Client: My target is the ribonuclease VapC from a Chloroflexia bacterium, or possibly one domain of it. My binder is a nanobody.

Target sequence: MIFLDANVFLRALTRSSDPNTERMRRIADNLFRRVGRGDIDVTTSDAVIAEVAFILTAKSHYHLAVDDAAERLAALLRLQGVRLRPKHVILRALDLWAERPKLEFVDALTASYAQQAGIELATFDTDFDELPGITRWQPEEGDPNGRRF

Starting nanobody: QVQLVESGGGVVQTGDSLMLSCTVSGHTYDDAGKGWFRQTPRKQREFVAAIKDALGLTIYGNSVKGRFTVSRDNAKNMVYLRMNSLKPEDTAVYFCAVDEMLLGSLRRAEEYDYWGQGTQVTVSS

Here is the predicted structure of the unmutated complex.
């Protein structure tokens, strides 16, 4: 079992004209081919996936369209040797993100976790208001029992 | 060295079907991405279809979805494009291409490593 850092994902998901970066891409590409064949098991964290999603789409970095970035990440995460818990939550987050590209990936991931657990989401962000299966937690305005104070 | 040779182009009528073939020779991965693009004079190459077995992916350009089918025979090193319900706007030079990158975009021509010379398809009114 090998834990993968964000750079390994980024090398496998992107091309570069720099020869050293392309050498690293070929190494990462071969690793994921072995992962897809089931010869190697790998894992990572949802924090690493969120970092990759950000770097792939950020204007200052790769500036990929959200649907392109989501498609590449989903294809990678579906490889047989990729061991994540929970993998289906992250895959659903990528689908939601591709459907609603104005969301940050971290927000799509947050929604996916809340949907999976069937729990209310406490947030100040109105981007969640149009998402199906999300129940916003609402704090009470003021104390209804009038503890004056 | 990797070489790609397209065949099966020709002149057909609107509504006809046609199948293009691409022979892939030299060293390449069986699970490499295999794609079809087309080009008319004065236009950029347009993505048509691609298949990548390693990811279980088969994808189509919007203008051909439901009419065209991409397939392959890895034992024969062949890639195919079945084109049904052909229209005059399908008239183009069709190119097959191979992308050795496992996780690259199959829709972007610049991400393909090897290209054939093309075959002409002409669809008459």
């Amino acid at each position: 079992m090998i834990f993968l850092d964000a750079n390994v994902f980024l090398r496998a998901l992107t091309r570069s004209s720099d020869p050293n970066t392309e050498r690293m891409r070929r190494i990462a590409d071969n690793l994921f081919r072995r992962v897809g064949r089931g010869d190697i098991d790998v894992t990572t964290s949802d924090a690493v996936i969120a970092e990759v999603a950000f770097i792939l789409t950020a204007k200052s970095h790769y500036h990929l369209a959200v649907d392109d970035a989501a498609e590449r990440l989903a294809a990678l995460l579906r490889l047989q040797g990729v061991r994540l818990r929970p993998k289906h939550v992250i895959l659903r987050a990528l689908d939601l993100w591709a459907e609603r590209p104005k969301l940050e990936f971290v927000d799509a991931l947050t929604a996916s976790y809340a949907q999976q657990a069937g729990i209310e989401l406490a947030t100040f962000d109105t981007d969640f208001d149009e998402l199906p299966g999300i129940t916003r937690w609402q704090p009470e305005e003021g104390d209804p029992n009038g503890r004056r104070f | 060295q990797v070489q790609l040779v397209e065949s099966g182009g020709g002149v057909v009528q609107t509504g006809d079907s046609l199948m293009l073939s691409c022979t892939v020779s030299g060293h390449t991965y069986d699970d490499a991405g295999k794609g079809w693009f087309r080009q008319t004079p004065r236009k950029q190459r347009e993505f048509v279809a691609a298949i990548k077995d390693a990811l279980g992916l088969t994808i189509y350009g919007n203008s051909v979805k439901g009419r065209f089918t991409v397939s392959r025979d890895n034992a024969k090193n062949m890639v195919y494009l079945r084109m049904n319900s052909l229209k005059p706007e399908d008239t183009a030079v069709y190119f097959c291409a191979v992308d050795e990158m496992l996780l690259g975009s199959l829709r972007r021509a610049e991400e393909y490593d090897y290209w054939g010379q093309g075959t002409q398809v002409t669809v008459s009114s």

Where is the site?

Consultant: Mostly on helices, combining hydrophobic target residues, including L13, F32 and L76, with charged ones, including R25, D29, R33, D68, E71 and R72. Target loops add T14, R15 and L79. Every structure and binding verdict here comes from computation rather than experiment. Numbering is sequential along each chain, not by an antibody scheme, and each step mutates the incumbent, the best nanobody so far.

Client: Binder Y29, in CDR1, rests against target R33. Is Y29L bad news for binding?

Consultant: No, good news: predicted binding rises, and this becomes the incumbent. Leucine makes no lasting contact, and binder D31 loses its salt bridge to target R33, so the contacts don't explain the gain.

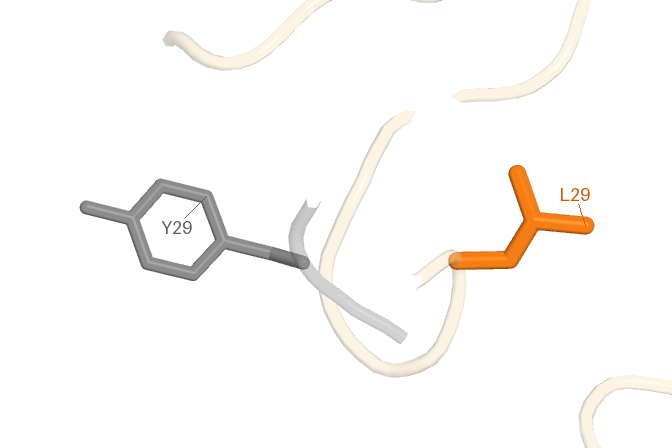
Y29L, with the old binder laid onto the new pose and no target residue near enough to draw; close-ups show old side chains gray, new ones orange and target residues blue. The close-ups each come from a single predicted structure, whose polar contacts are dashed; the discussion ignores those that don't recur across predictions.

Client: In CDR3, L102 touches target D29, F32 and R33; L103 lies against target A12, L13, F32, A75 and L76; S105 grazes target D68 and R72. Does L102I+L103F+S105Y strengthen the hold?

Consultant: No, predicted binding gets far weaker, with no reliable pose. Altered branching and extra bulk may spoil the hydrophobic fit, but no mutation can be blamed individually.

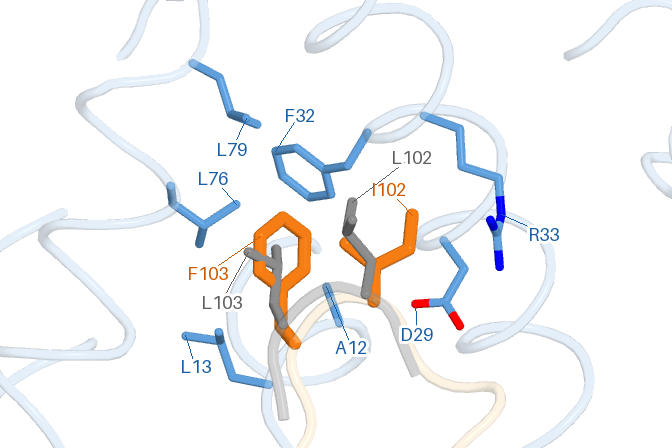
L102I and L103F near target L13, F32 and L76.

Client: CDR2's L55 brushes target A75 and L79. Is binding diminished in the L55W variant?

Consultant: Yes, greatly diminished in the prediction, and the placement becomes uncertain. Tryptophan is probably too large for this edge of the site.

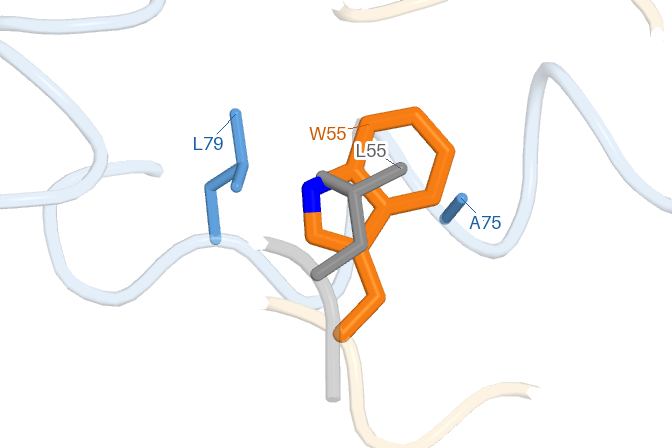
L55W beside target A75 and L79.

Client: CDR2's L57 skims target A75, M101 contacts target L13, T14, R15 and R25, and L102 sits against target F32 and R33. Say we engineer L57T+M101W+L102F: gain, loss or no real change?

Consultant: A predicted gain, and a new incumbent. W101 packs against target L13, T14 and R15 and hydrogen-bonds to A12's backbone. F102 keeps leucine's contacts and reaches target L79, while T57 has no steady partner. Binder D31 regains its salt bridge, though D99 and E111 lose their bonds to target R15, and L103 leaves target A75. The rings plausibly cover the surface better, but the credit belongs to the set.

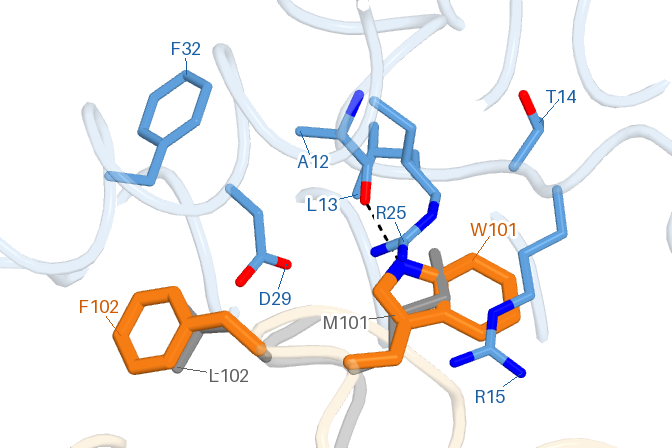
M101W and L102F near target A12, L13, R15 and F32.

Client: CDR3's D99 and E110 now have no stable target contacts. Should I prioritize D99K+E110D?

Consultant: Yes, predicted binding rises, so both carry forward. K99 finds no partner and D110 only grazes target R15. However, binder D31 now packs against target R33, W101 reaches target D29, and L103 makes a backbone hydrogen bond with D29. The effect may be indirect, through the loop's shape.

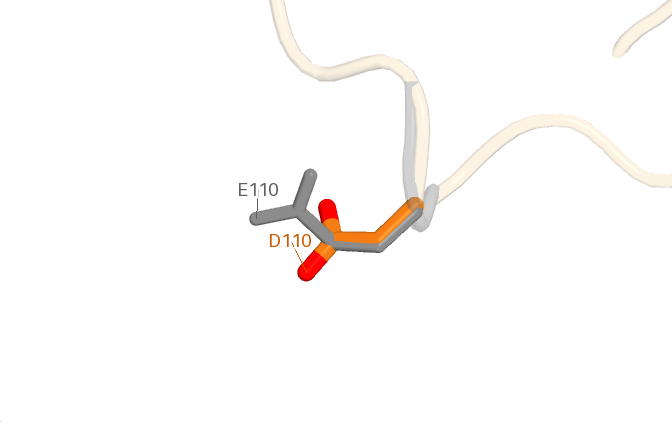
E110D, with no target residue near enough to draw.

Client: In this incumbent, D31 forms salt bridges with target R33 and R37, and CDR3's R107 with target E71. With D31R+R107L, is the complex more or less stable?

Consultant: Much less stable, as modelled, with no dependable pose. Arginine at 31 would face like charges, and leucine cannot pair with glutamate; either could be responsible.

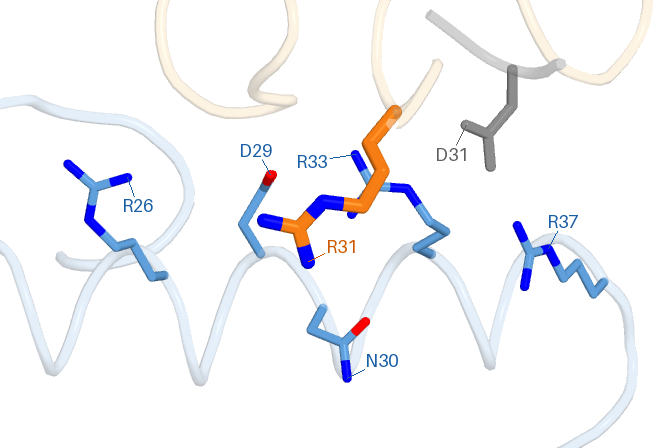
D31R near target R33 and R37, with the variant laid onto the earlier pose.

Client: CDR2's K52 has no steady partner. Is K52R bad news?

Consultant: No, it's neutral: predicted binding is about the same, and the incumbent stays. R52 meets target A75, and binder L55 settles against target A75, R78 and L79. Extra contact at this rim apparently adds little.

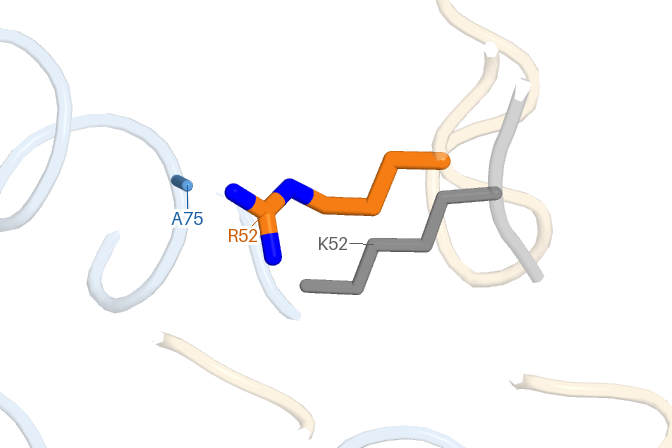
K52R beside target A75.

Client: CDR1's K34 also lacks a steady partner. Does K34F strengthen binding?

Consultant: No, predicted binding weakens. F34 doesn't engage the target either. Binder L55 gains target L79, while W101 loses target D29, so the ring may disturb the loops indirectly.

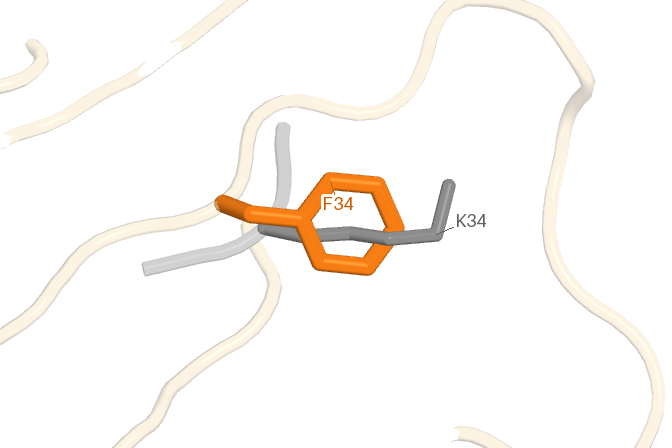
K34F, with no target residue near enough to draw.

Client: CDR3's E100 has a backbone hydrogen bond with target R33, and S105 lightly touches target D68 and R72. Is binding diminished with E100D+S105E?

Consultant: Yes, the predicted drop is large, and no trustworthy pose emerges. Glutamate at 105 might crowd the interface or repel target D68, though shortening E100 could matter too.

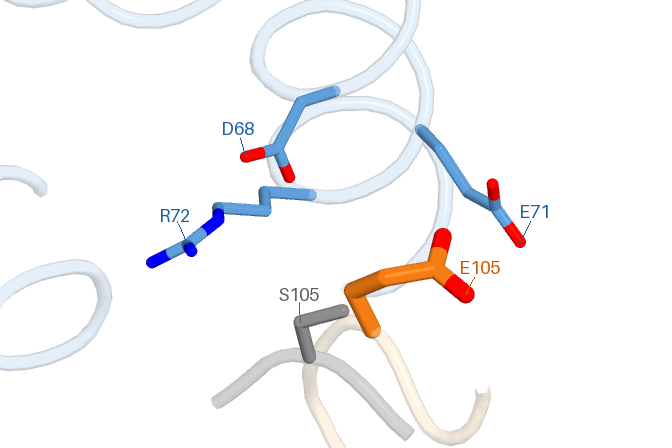
S105E near target D68, E71 and R72.

Client: W101 spans target A12 through R15, plus R25 and D29. F102 covers target F32, R33 and L79, and R108 pairs with target D68 but sits near R72. Say we try W101S+F102L+R108K: gain, loss or neither?

Consultant: A large predicted loss, without a settled pose. Leucine at 102 was tolerated earlier, so I suspect serine's missing bulk most, although lysine is not cleared.

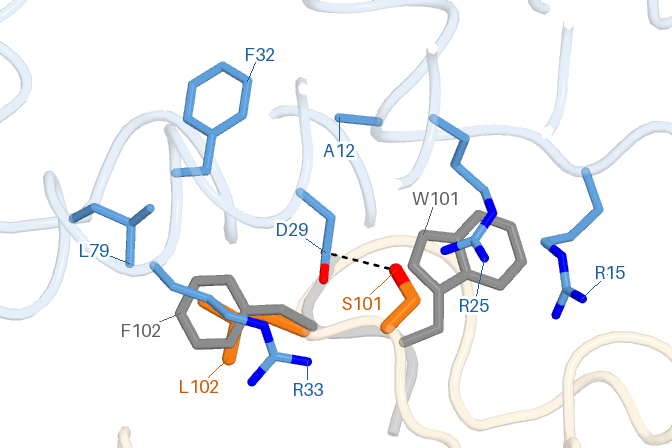
W101S and F102L near target A12, R15, F32 and L79.

Client: S105 lies just by target D68 and R72, and R107 pairs with target E71. Should I prioritize S105K+R107H?

Consultant: No, deprioritize it; predicted binding falls sharply and the pose is unresolved. Histidine, shorter and mostly neutral, probably cannot keep the salt bridge, and lysine might clash with target R72.

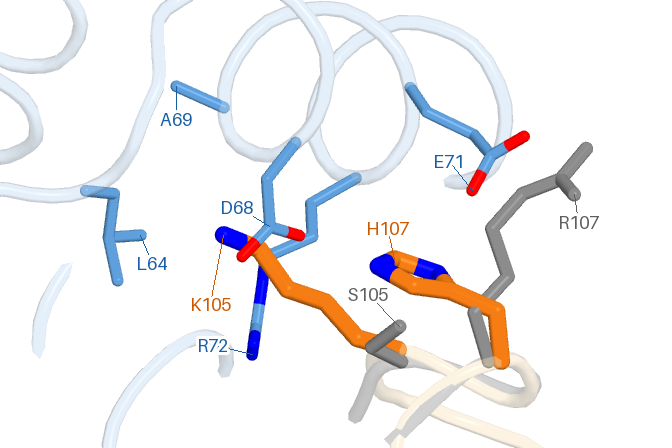
S105K and R107H near target D68, E71 and R72, with the variant laid onto the earlier pose.

Client: W101 bonds to target A12, F102 packs against target F32, and CDR3's D113 skims target R15. Does W101Y+F102D+D113Y leave the complex more or less stable?

Consultant: Far less stable in the prediction, with no convincing pose. Aspartate at 102 would put a charge against a hydrophobic surface, near acidic target D29. That is a plausible cause, but neither tyrosine is tested alone.

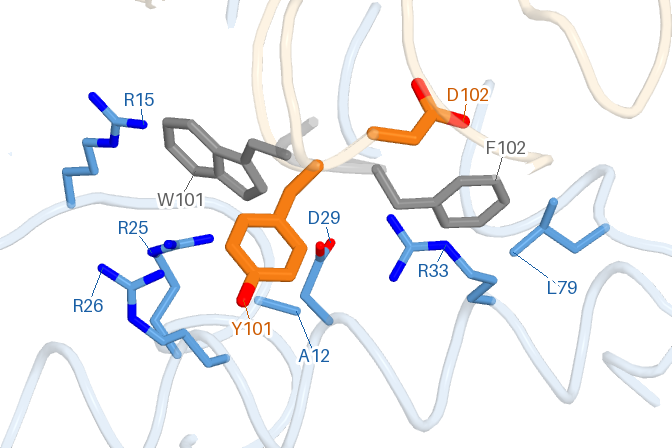
W101Y and F102D near target A12, D29 and L79, with the variant laid onto the earlier pose.

Client: W101 lies against target R15 and R25, among others, and R108 pairs with target D68. Is W101E+R108Q bad news?

Consultant: Yes, predicted binding suffers badly, and the pose shifts. E101 forms salt bridges with both arginines but sits near target D29's like charge. Q108 has no steady contact, and binder L103 loses target L13 while packing against D29. The new charge pairs seemingly cannot repay the lost packing and D68 bridge.

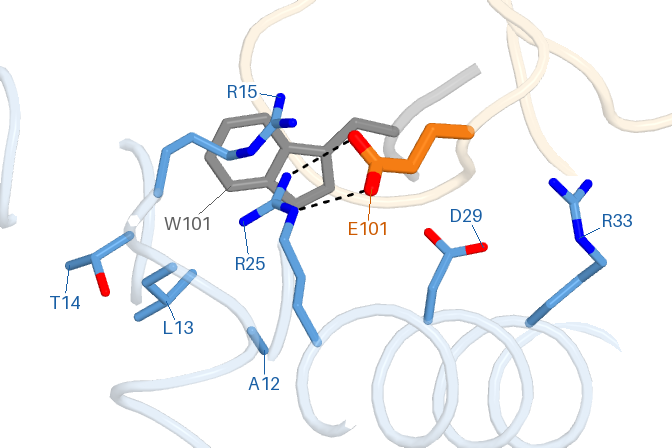
W101E near target R15, R25 and D29.

Client: L103 nestles among target A12, L13, F32 and L76, G104 grazes target R72, and E111 pairs with that arginine. Does L103K+G104E+E111Y strengthen binding?

Consultant: No, predicted binding is far weaker, and the binder cannot be placed reliably. Burying lysine, replacing a flexible glycine and removing a salt bridge could each be costly.

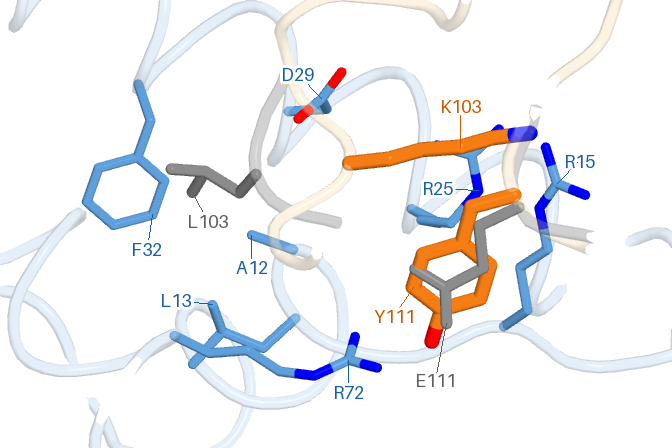
L103K and E111Y near target L13, F32 and R72, with the variant laid onto the earlier pose.

Client: D31 pairs with target R33 and R37, and W101 hydrogen-bonds to target A12. Is binding diminished with D31N+W101F?

Consultant: Yes, diminished in the prediction. N31 has just a backbone hydrogen bond with target R33. F101 retains most of the packing but lacks tryptophan's NH for bonding to A12. Binder L103 also loses its bond to target D29, and R107 its packing on target E71. Similar shapes apparently cannot replace the charge and the hydrogen-bond donor, though their shares are unknown.

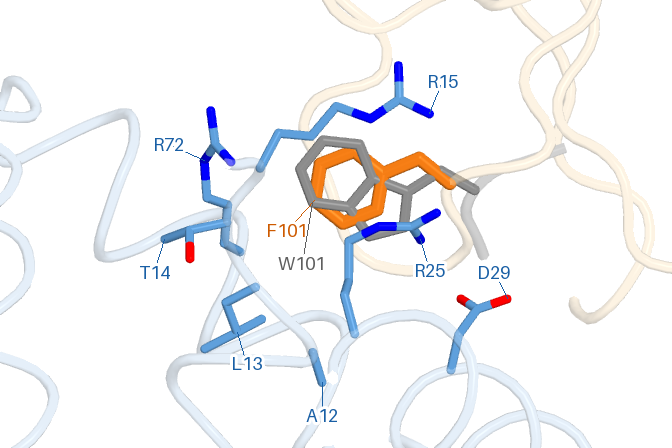
W101F near target A12, L13, R15 and R25.

Client: CDR2's I59 brushes target E71, and R108 pairs with target D68 near R72. Say we make I59V+R108P: gain, loss or neither?

Consultant: A predicted loss. V59 has no lasting contact, and P108 merely grazes target R72. Losing the salt bridge, or constraining the backbone with proline, may outweigh any relief from repulsion.

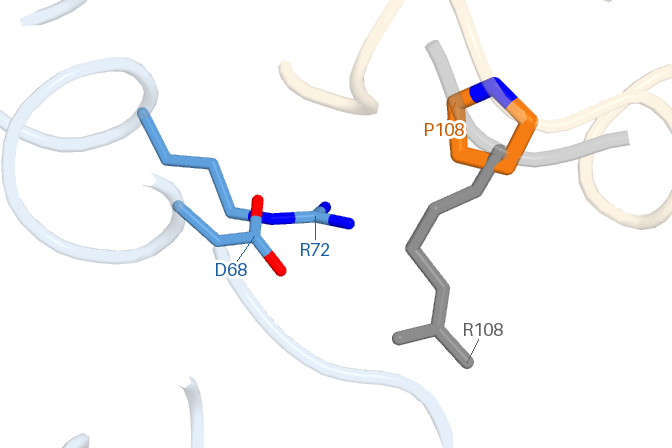
R108P near target D68 and R72.

Client: L103 occupies the target's hydrophobic patch, S105 skims target D68 and R72, and E111 pairs with R72. Should I prioritize L103R+S105Y+E111D?

Consultant: No, predicted binding falls steeply, leaving no credible pose. Arginine probably suits that patch poorly, tyrosine may crowd its neighbors, and aspartate may fall short of R72.

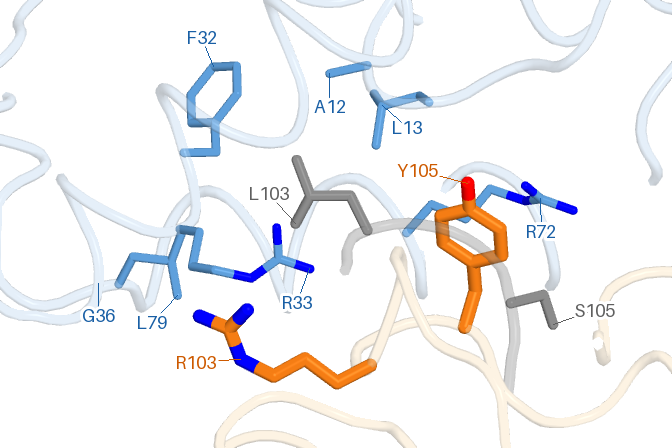
L103R and S105Y near target L13, F32 and R72, with the variant laid onto the earlier pose.

Client: Which design comes out best?

Consultant: The incumbent from step five, carrying Y29L+L57T+D99K+M101W+L102F+E110D. Its predicted binding is far better than the start's, though the modelled interface is only moderately certain.

Final nanobody: QVQLVESGGGVVQTGDSLMLSCTVSGHTLDDAGKGWFRQTPRKQREFVAAIKDALGTTIYGNSVKGRFTVSRDNAKNMVYLRMNSLKPEDTAVYFCAVKEWFLGSLRRADEYDYWGQGTQVTVSS

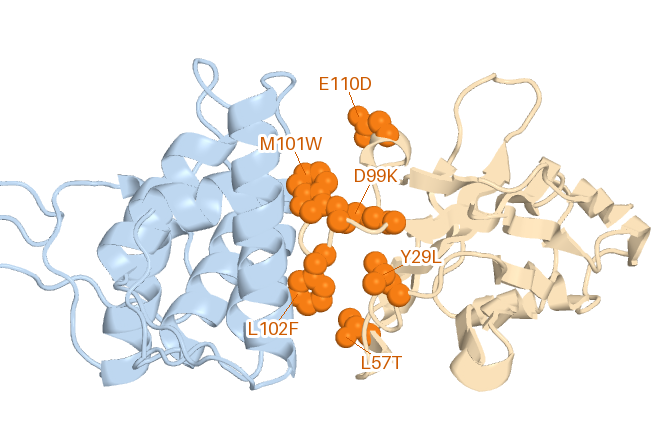
The whole final complex, target pale blue and binder pale orange, with side chains that differ from the start as orange spheres.

Client: So what does this target want?

Consultant: The predictions favor a hydrophobic CDR3 core: tryptophan at 101, packing broadly and bonding to target A12's backbone; phenylalanine at 102 against target F32, R33 and L79; and leucine at 103 among target A12, L13, F32 and L76. Backbone hydrogen bonds to target D29 and R33 secure this stretch.

Around it, they favor complementary charges: binder D31 with target R33 and R37, R107 with E71, R108 with D68, and E111 with R72.

They disfavor charges in the core, a small residue at 101, removal of those salt bridges, tryptophan at 55 and phenylalanine at 34. Every variant enlarging S105 also fares poorly. Apart from positions 55 and 34, these warnings rest on combined mutations, so each position's individual role remains an inference.